# Mutating an antibody Fv against a SpoIIAA-like protein

The starting design was an antibody Fv modelled against a SpoIIAA-like protein from Ekhidna. All structures and binding effects here were computed, not measured.

Target: MQGLYTEIHNEKEIVVIDYSIVPHELEFDLMKYSLEYITKYERTSALVLEIISRVKLKQEILDYFPQYFDEIKGHVKRWGSVGFGKLIFKEMIDTKLITPRPGENRNIDWFETKEEALEFLIQDYQ

Starting design: VH: QVQLVQSGAEVKKPGASVKVSCKASGYTFTDLYIHWVRQAPGQGLEWMGYIDPYDGETKYNEKFKGKATMTSDTSASTAYMELSSLRSDDTAVYYCARVREGGPRPFGYWGQGTTVTVSS VL: DIVMTQSPSTLSASVGDRVTITCKASQSIIPFLAWYQQKPGKAPKLLISDASKLESGVPSRFSGSGSGTEFTLTISSLQPDDFATYFCQQYYSNVTTFGQGTKLEIK

The two are predicted to dock like this:
């Protein structure tokens, strides 16, 4: 699927969901494909970089995010968003869709640059 | 350096049981599943199942349900696979395996294998 | 279960040859396919993931391609070190399965 690819950084594989390279009409298809791809990862193991280039996503995509993250979060170690995703990220915090659970290593954040997001994704911590 | 080190070769009689160990090092043991893969002499690879060391949850290939029991000891960073009621067709090399960190779902790391021979 | 069928079962070739090994899945699995190399007495080594992604440290003469149900592993210029058995694996399903293997014999 155009828009989903992998990169290697510091010998770790990063799943990239790149909305900046797909036509607007395929954004929801990319979202659904990323769900299928990442849910093949073992519990809490995927490192994900999400790139959102447009100022406004369709409301149907925004409305789907709660269900999407509920299904995908168990497979994700770290998730970093770059670009317009700041508004989406803030909404998720305000609605408590992104709440760290005790004993889980999952971590989700938003960044100004791809480089900052990558540093977050590849870090080794406990 | 991720390492999976398995217990040594075993020779057993039909009807006995065997427990193979897989000691993990070089990563946090509870972060990723330990998979078990069988290879009969002159044959291909068969996935047997996995254990999640975090909570002990297991998934078995239906073919090996009732034959194999997978467990782990998080304090020893060790996974175990026990085979019961051994028959001659259980003779095989048994591998433990793990996926790459932050990487693809296929197995990037393998133990050296444990040969189990069942003969009368 | 998803059945993975490899062909050929045995392949004889000379150093420098271009060789291909085929793996067919009983249903669409794209891109969730890996290739392994196994030498006698050793554990398998992961060569390729997601049908075409070369693993770190694997020589560039190895490549993978395919889509849907049909996948190939290609060695562009066979080296003596490439004598081994090769396996494909699908990880689309929660029950992962392997092909039967292809033994590559160098003459």
């Amino acid at each position: 699927m155009q828009g989903l690819y992998t990169e290697i950084h510091n010998e770790k594989e990063i799943v990239v969901i790149d909305y900046s390279i797909v036509p607007h009409e395929l954004e929801f298809d990319l979202m659904k494909y990323s769900l299928e791809y990442i849910t093949k990862y073992e519990r809490t193991s995927a490192l994900v970089l999400e790139i959102i280039s447009r100022v406004k996503l369709k409301q149907e995509i925004l409305d789907y995010f709660p269900q999407y993250f509920d299904e995908i979060k168990g497979h994700v170690k770290r998730w970093g968003s770059v670009g317009f995703g700041k508004l989406i990220f803030k909404e998720m915090i305000d609605t408590k869709l992104i709440t760290p659970r005790p004993g889980e290593n999952r971590n989700i954040d938003w960044f100004e640059t791809k480089e900052e997001a990558l540093e977050f994704l590849i870090q080794d911590y406990q | 350096q991720v390492q999976l080190v398995q217990s040594g070769a075993e020779v057993k009689k039909p009807g006995a049981s065997v427990k193979v160990s897989c000691k993990a090092s070089g990563y946090t043991f509870t972060d990723l599943y330990i998979h078990w893969v069988r290879q009969a002499p002159g044959q291909g690879l068969e996935w047997m199942g996995y254990i999640d060391p975090y909570d002990g949850e297991t998934k078995y290939n239906e073919k090996f349900k009732g034959k194999a029991t997978m467990t782990s000891d998080t304090s020893a960073s060790t996974a175990y696979m026990e085979l019961s009621s051994l028959r001659s067709d259980d003779t095989a090399v048994y591998y433990c395996a793990r996926v790459r960190e932050g990487g693809p779902r296929p197995f990037g790391y393998w133990g050296q294998g444990t040969t189990v021979t069942v003969s009368s | 279960d998803i059945v993975m069928t490899q062909s050929p079962s045995t392949l004889s070739a000379s150093v420098g040859d271009r060789v291909t090994i085929t793996c067919k899945a009983s249903q669409s699995i794209i891109p969730f396919l890996a290739w392994y190399q196994q030498k006698p007495g050793k554990a398998p080594k992961l060569l390729i993931s997601d049908a075409s992604k070369l693993e770190s440290g694997v020589p560039s003469r190895f490549s993978g391609s395919g889509s849907g149900t049909e996948f190939t592993l290609t060695i562009s210029s066979l080296q003596p070190d490439d004598f081994a058995t090769y396996f494909c694996q699908q990880y689309y399903s929660n029950v992962t399965t392997f092909g039967q293997g292809t033994k590559l014999e160098i003459k």

Numbering is sequential along each chain. Binder residues are labelled heavy or light; all others belong to the target.

The heavy chain gripped a target loop. Heavy Tyr33, His35 and Val99 met Glu42, while heavy Thr30, Tyr33, Asp52 and Tyr54 surrounded Arg43. Light Phe32, Asp50 and Tyr92 lay along the helix bearing Tyr37 and Lys40. On a target strand, Glu13 formed salt bridges with heavy Arg100 and light Lys53.

## 1. Heavy D52Y + light N94I

Heavy Asp52 formed a salt bridge with Arg43; light Asn94 had no lasting contact. With both mutations applied, binding was predicted to strengthen, and this candidate became the parent.

Heavy Tyr52 lay against Arg43 and hydrogen-bonded to its backbone and to target Arg101. Heavy Asp55 took over the salt bridge, and heavy Asp31 paired with Lys77. The ring plausibly added packing while charge pairing survived, though a contribution from light Ile94, still without steady contact, could not be excluded.

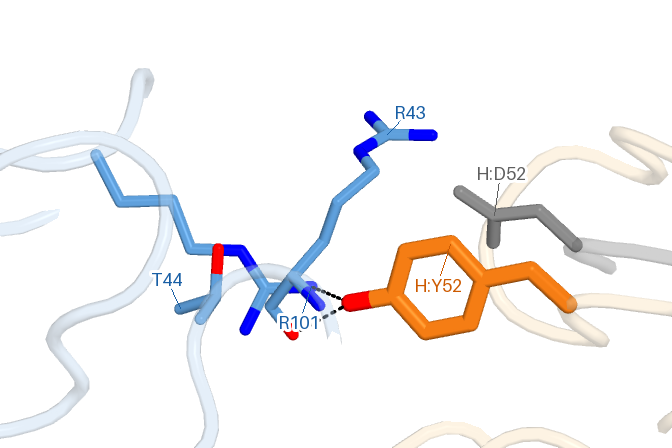
Heavy D52Y, with the old side chain gray, the new one orange, and target Arg43, Thr44 and Arg101 blue. Throughout, dashed lines are the polar contacts of just the one model drawn; the text goes by what most predictions agree on, which may be fewer bonds.

## 2. Heavy D55H

Heavy Asp55 now paired with Arg43. The model's verdict on D55H was reduced binding, so the parent stayed.

The histidine only grazed Arg43. Losing the negative charge beside that arginine probably outweighed a new contact between light Pro31 and target Tyr33.

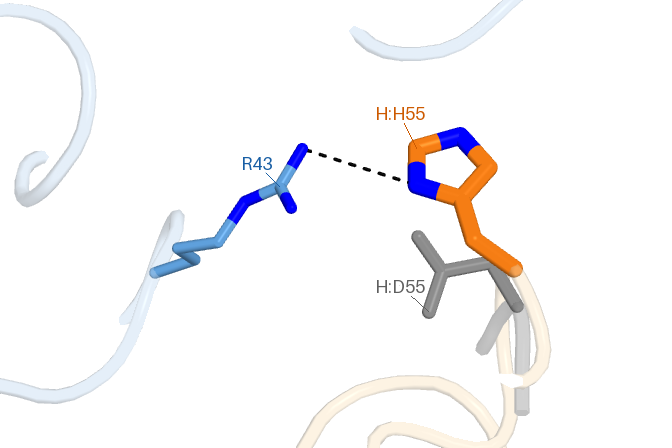
Heavy D55H beside target Arg43.

## 3. Heavy V99K + light F32N

Heavy Val99 rested against Glu42, and light Phe32 covered Glu36, Tyr37 and Lys40. Relative to the parent, this candidate sharply reduced predicted binding and was dropped.

Heavy Lys99 still met Glu42 but formed no salt bridge, and light Asn32 hardly reached Lys40. The pose shifted, making new heavy-chain contacts but breaking light-chain bonds to Thr6, Glu13 and Tyr37. Either removing the ring from the helix or crowding in a lysine could have been responsible.

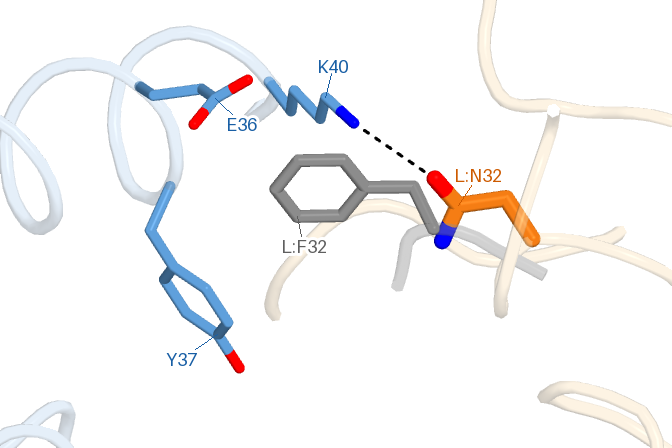
Light F32N beside target Glu36, Tyr37 and Lys40.

## 4. Heavy E101A

Heavy Glu101 only brushed Glu11 and Glu13. With E101A applied, modelled binding strengthened, and the mutation was carried forward.

Heavy Ala101 made a backbone-to-backbone hydrogen bond with Glu13 and nestled against Tyr125 and Gln126. Heavy Val2, Tyr27 and Asp31 also gained contacts with this C-terminal tail. Removing an acid near two target acids likely eased repulsion, and the smaller side chain may have allowed a closer approach.

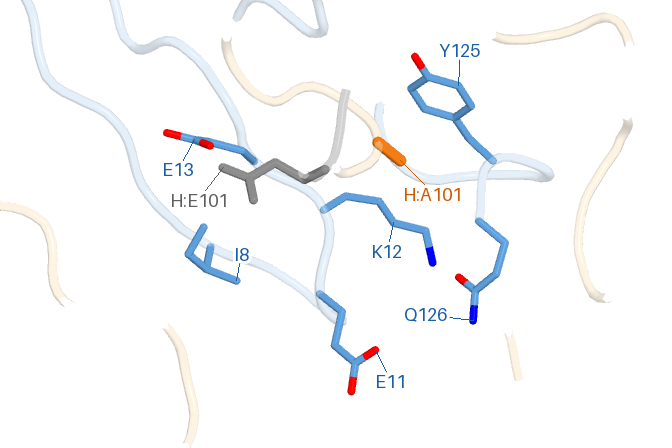
Heavy E101A among target Glu11, Glu13, Tyr125 and Gln126.

## 5. Heavy Y33F + light P31I

Heavy Tyr33 lay across Glu42 and Arg43, hydrogen-bonding to both; light Pro31 skimmed target Tyr33. The computed verdict was improved binding, making this candidate the parent.

Heavy Phe33 kept the packing and its backbone bond to Glu42, losing the bond to the Arg43 backbone. Light Ile31 remained marginal. The hydroxyl seemed dispensable, but the contacts did not explain the gain.

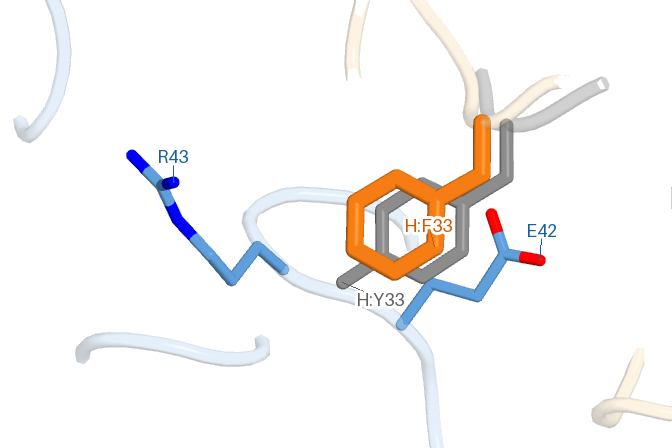
Heavy Y33F beside target Glu42 and Arg43.

## 6. Heavy V99A + R100L

Heavy Val99 touched Glu42, and heavy Arg100 paired with Glu13. Compared with the parent, this candidate was predicted to bind far more weakly and was set aside.

Heavy Ala99 scarcely reached Glu42, heavy Leu100 found no steady partner, and some tail packing disappeared. Lost bulk and lost charge pairing were both plausible causes.

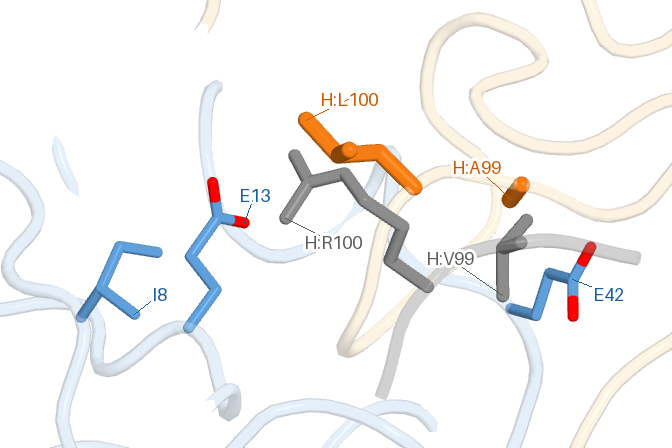
Heavy V99A + R100L with target Ile8, Glu13 and Glu42.

## 7. Heavy A101D + light I94D

Heavy Ala101 contacted Glu13, Tyr125 and Gln126; light Ile94 had no stable partner. With these mutations applied, expected binding weakened greatly, and the parent was retained.

Neither aspartate held the target, and heavy Val2 and Tyr27 lost Gln126. An acid near Glu13 probably restored the repulsion inferred in candidate 4, although the light mutation was not tested separately.

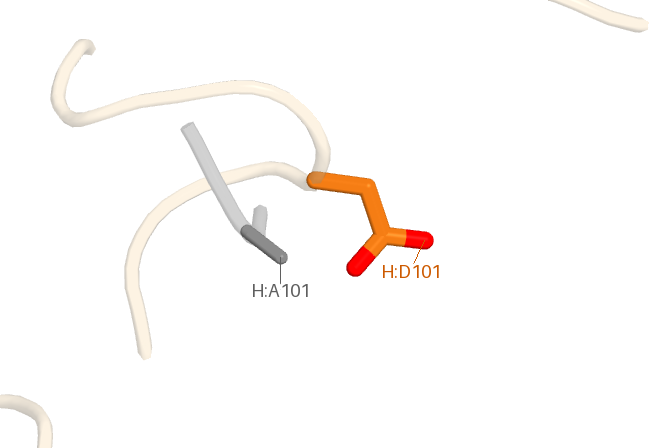
Heavy A101D, with the parent laid onto the candidate's pose and no target residue near enough to draw.

## 8. Heavy D31W

Heavy Asp31 formed salt bridges with target Lys77 and Arg101 and touched Tyr125. The verdict on D31W was much lower predicted binding, so it was not kept.

The tryptophan spread over Ser45, Leu47, Lys77 and Tyr125, but the salt bridges vanished, as did neighbouring contacts with Gln126 and Arg101. A broad ring apparently could not replace a negative charge at this basic patch.

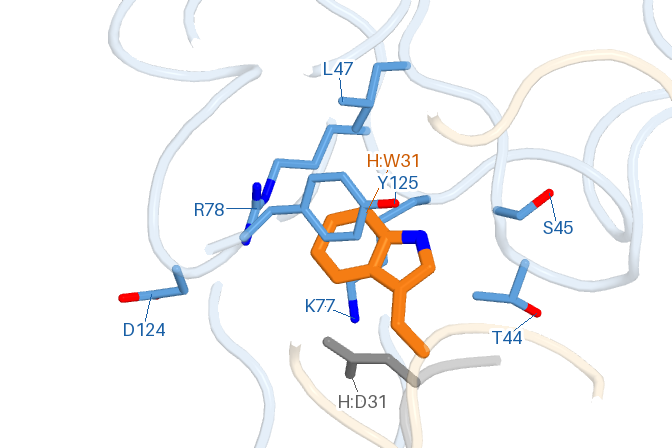
Heavy D31W among target Ser45, Leu47, Lys77 and Tyr125.

## 9. Heavy T30H + L32I

The backbone of heavy Thr30 bonded to target Arg101, while heavy Leu32 sat against Ser45 and Tyr125. This pair left modelled binding far below that of the parent, which stayed.

Heavy His30 only grazed Arg101, and heavy Ile32 traded its packing for a faint touch on Glu42. Branching nearer the backbone may have spoiled the loop's fit, as might the bulkier histidine.

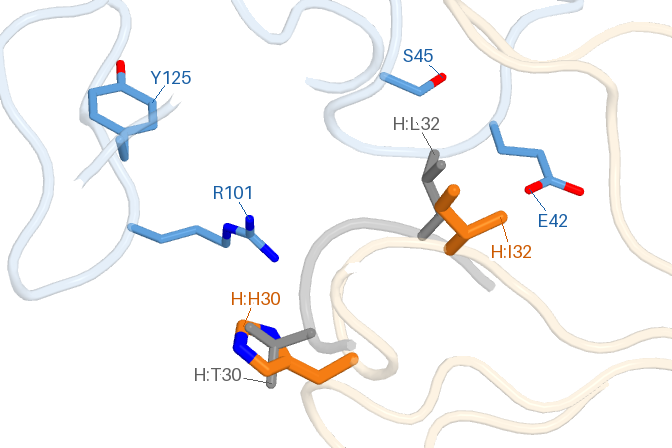
Heavy T30H + L32I with target Glu42, Ser45, Arg101 and Tyr125.

## 10. Heavy F33H + A101H

Heavy Phe33 spanned Glu42 and Arg43; heavy Ala101 linked Glu13 and the tail. With both histidines introduced, binding was predicted to weaken severely, and neither was kept.

Heavy His33 held Glu42 but lost Arg43. Heavy His101 leaned on Glu13 without the backbone bond or tail packing. It was probably too large for the alanine's space, though either mutation could have contributed.

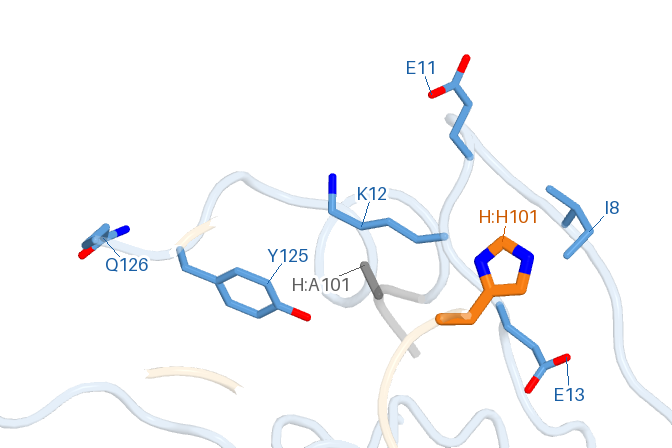
Heavy A101H among target Glu11, Glu13, Tyr125 and Gln126.

## 11. Heavy R105E

Heavy Arg105 hydrogen-bonded to the Lys40 backbone. The model's verdict was greatly reduced binding, leaving the parent in place.

No reliable pose emerged, so new contacts could not be read. Glutamate cannot donate that hydrogen bond, and it may also have been repelled by Glu13 and Glu42.

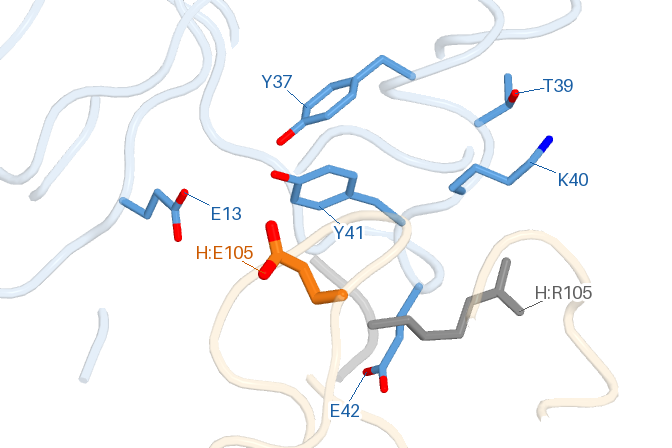
Heavy R105E laid onto the parent's pose, near target Glu13, Lys40 and Glu42.

## 12. Heavy Y27L + light Y91R

Heavy Tyr27 rested on Gln126, and light Tyr91 brushed Lys40. Relative to the parent, this candidate cut predicted binding steeply and was discarded.

Light Arg91 gained a salt bridge to Glu42, but heavy Leu27 lost steady contact, and heavy Val2, Thr30 and Asp31 each lost an interaction. The new charge pair seemingly failed to offset these losses, and may itself have disturbed the fit.

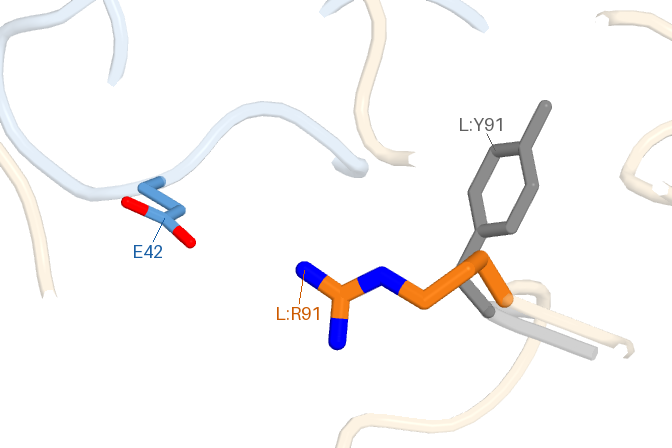
Light Y91R beside target Glu42.

## 13. Heavy R98Y + G103I

Heavy Arg98 bonded to the Gln126 backbone; heavy Gly103 lay just within reach of Glu13 and Tyr41. With these mutations applied, computed binding fell sharply, and the parent stood.

The model could not place this candidate with confidence. Losing the arginine's bond or replacing a compact, flexible glycine may have disrupted heavy CDR3, but no contacts were available to support either idea.

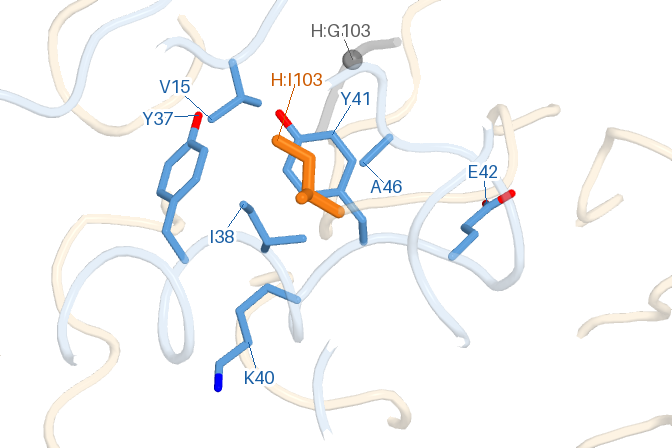
Heavy G103I laid onto the parent's pose, near target Tyr37, Tyr41 and Glu42.

## 14. Heavy R100A + R105I

Heavy Arg100 paired with Glu13, and heavy Arg105 bonded to the Lys40 backbone. The predicted verdict was far weaker binding, so neither mutation was adopted.

The pose was again uncertain. Together with candidates 6 and 11, this suggested that heavy CDR3 relied on positive, hydrogen-bonding side chains.

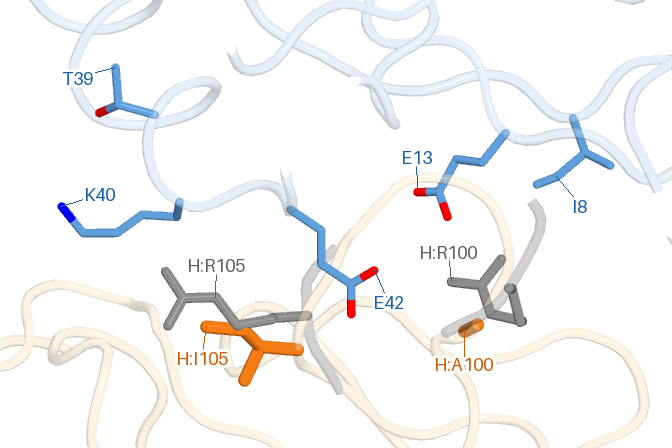
Heavy R100A + R105I laid onto the parent's pose, near target Glu13, Lys40 and Glu42.

## The resulting design and the target's preferences

Candidate 5 was the best overall, carrying heavy Y33F + D52Y + E101A and light P31I + N94I. Its interface was confidently modelled, and its predicted binding was far better than the starting design's.

Final design: VH: QVQLVQSGAEVKKPGASVKVSCKASGYTFTDLFIHWVRQAPGQGLEWMGYIYPYDGETKYNEKFKGKATMTSDTSASTAYMELSSLRSDDTAVYYCARVRAGGPRPFGYWGQGTTVTVSS VL: DIVMTQSPSTLSASVGDRVTITCKASQSIIIFLAWYQQKPGKAPKLLISDASKLESGVPSRFSGSGSGTEFTLTISSLQPDDFATYFCQQYYSIVTTFGQGTKLEIK

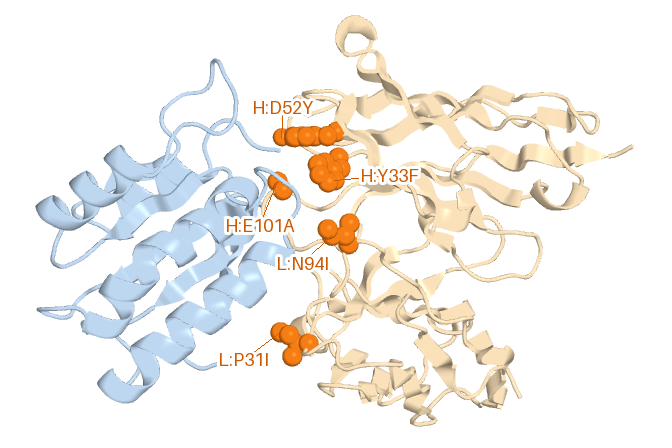
The final complex, with the target pale blue, the binder pale orange and the mutated side chains as orange spheres.

Around target Glu42, Arg43 and Arg101, the predictions favored aromatic packing from heavy Phe33 and Tyr52, supported by heavy His35 and Val99. They favored acids facing basic residues: heavy Asp55 at Arg43, and heavy Asp31 at Lys77 and Arg101. Between Glu13 and the tail, they favored a small, uncharged residue at heavy 101.

Mostly on the evidence of paired mutations, they also favored keeping heavy Arg98, Arg100 and Arg105 for polar bonds, heavy Gly103 within that loop, heavy Tyr27 and Leu32 against the tail, and light Phe32 on the helix. They argued against acids at heavy 101 or 105, bulk at heavy 101, and trading the salt bridges of heavy 31 or 55 for rings. New contacts generally did not rescue predicted binding when the hold on Tyr125 and Gln126 loosened.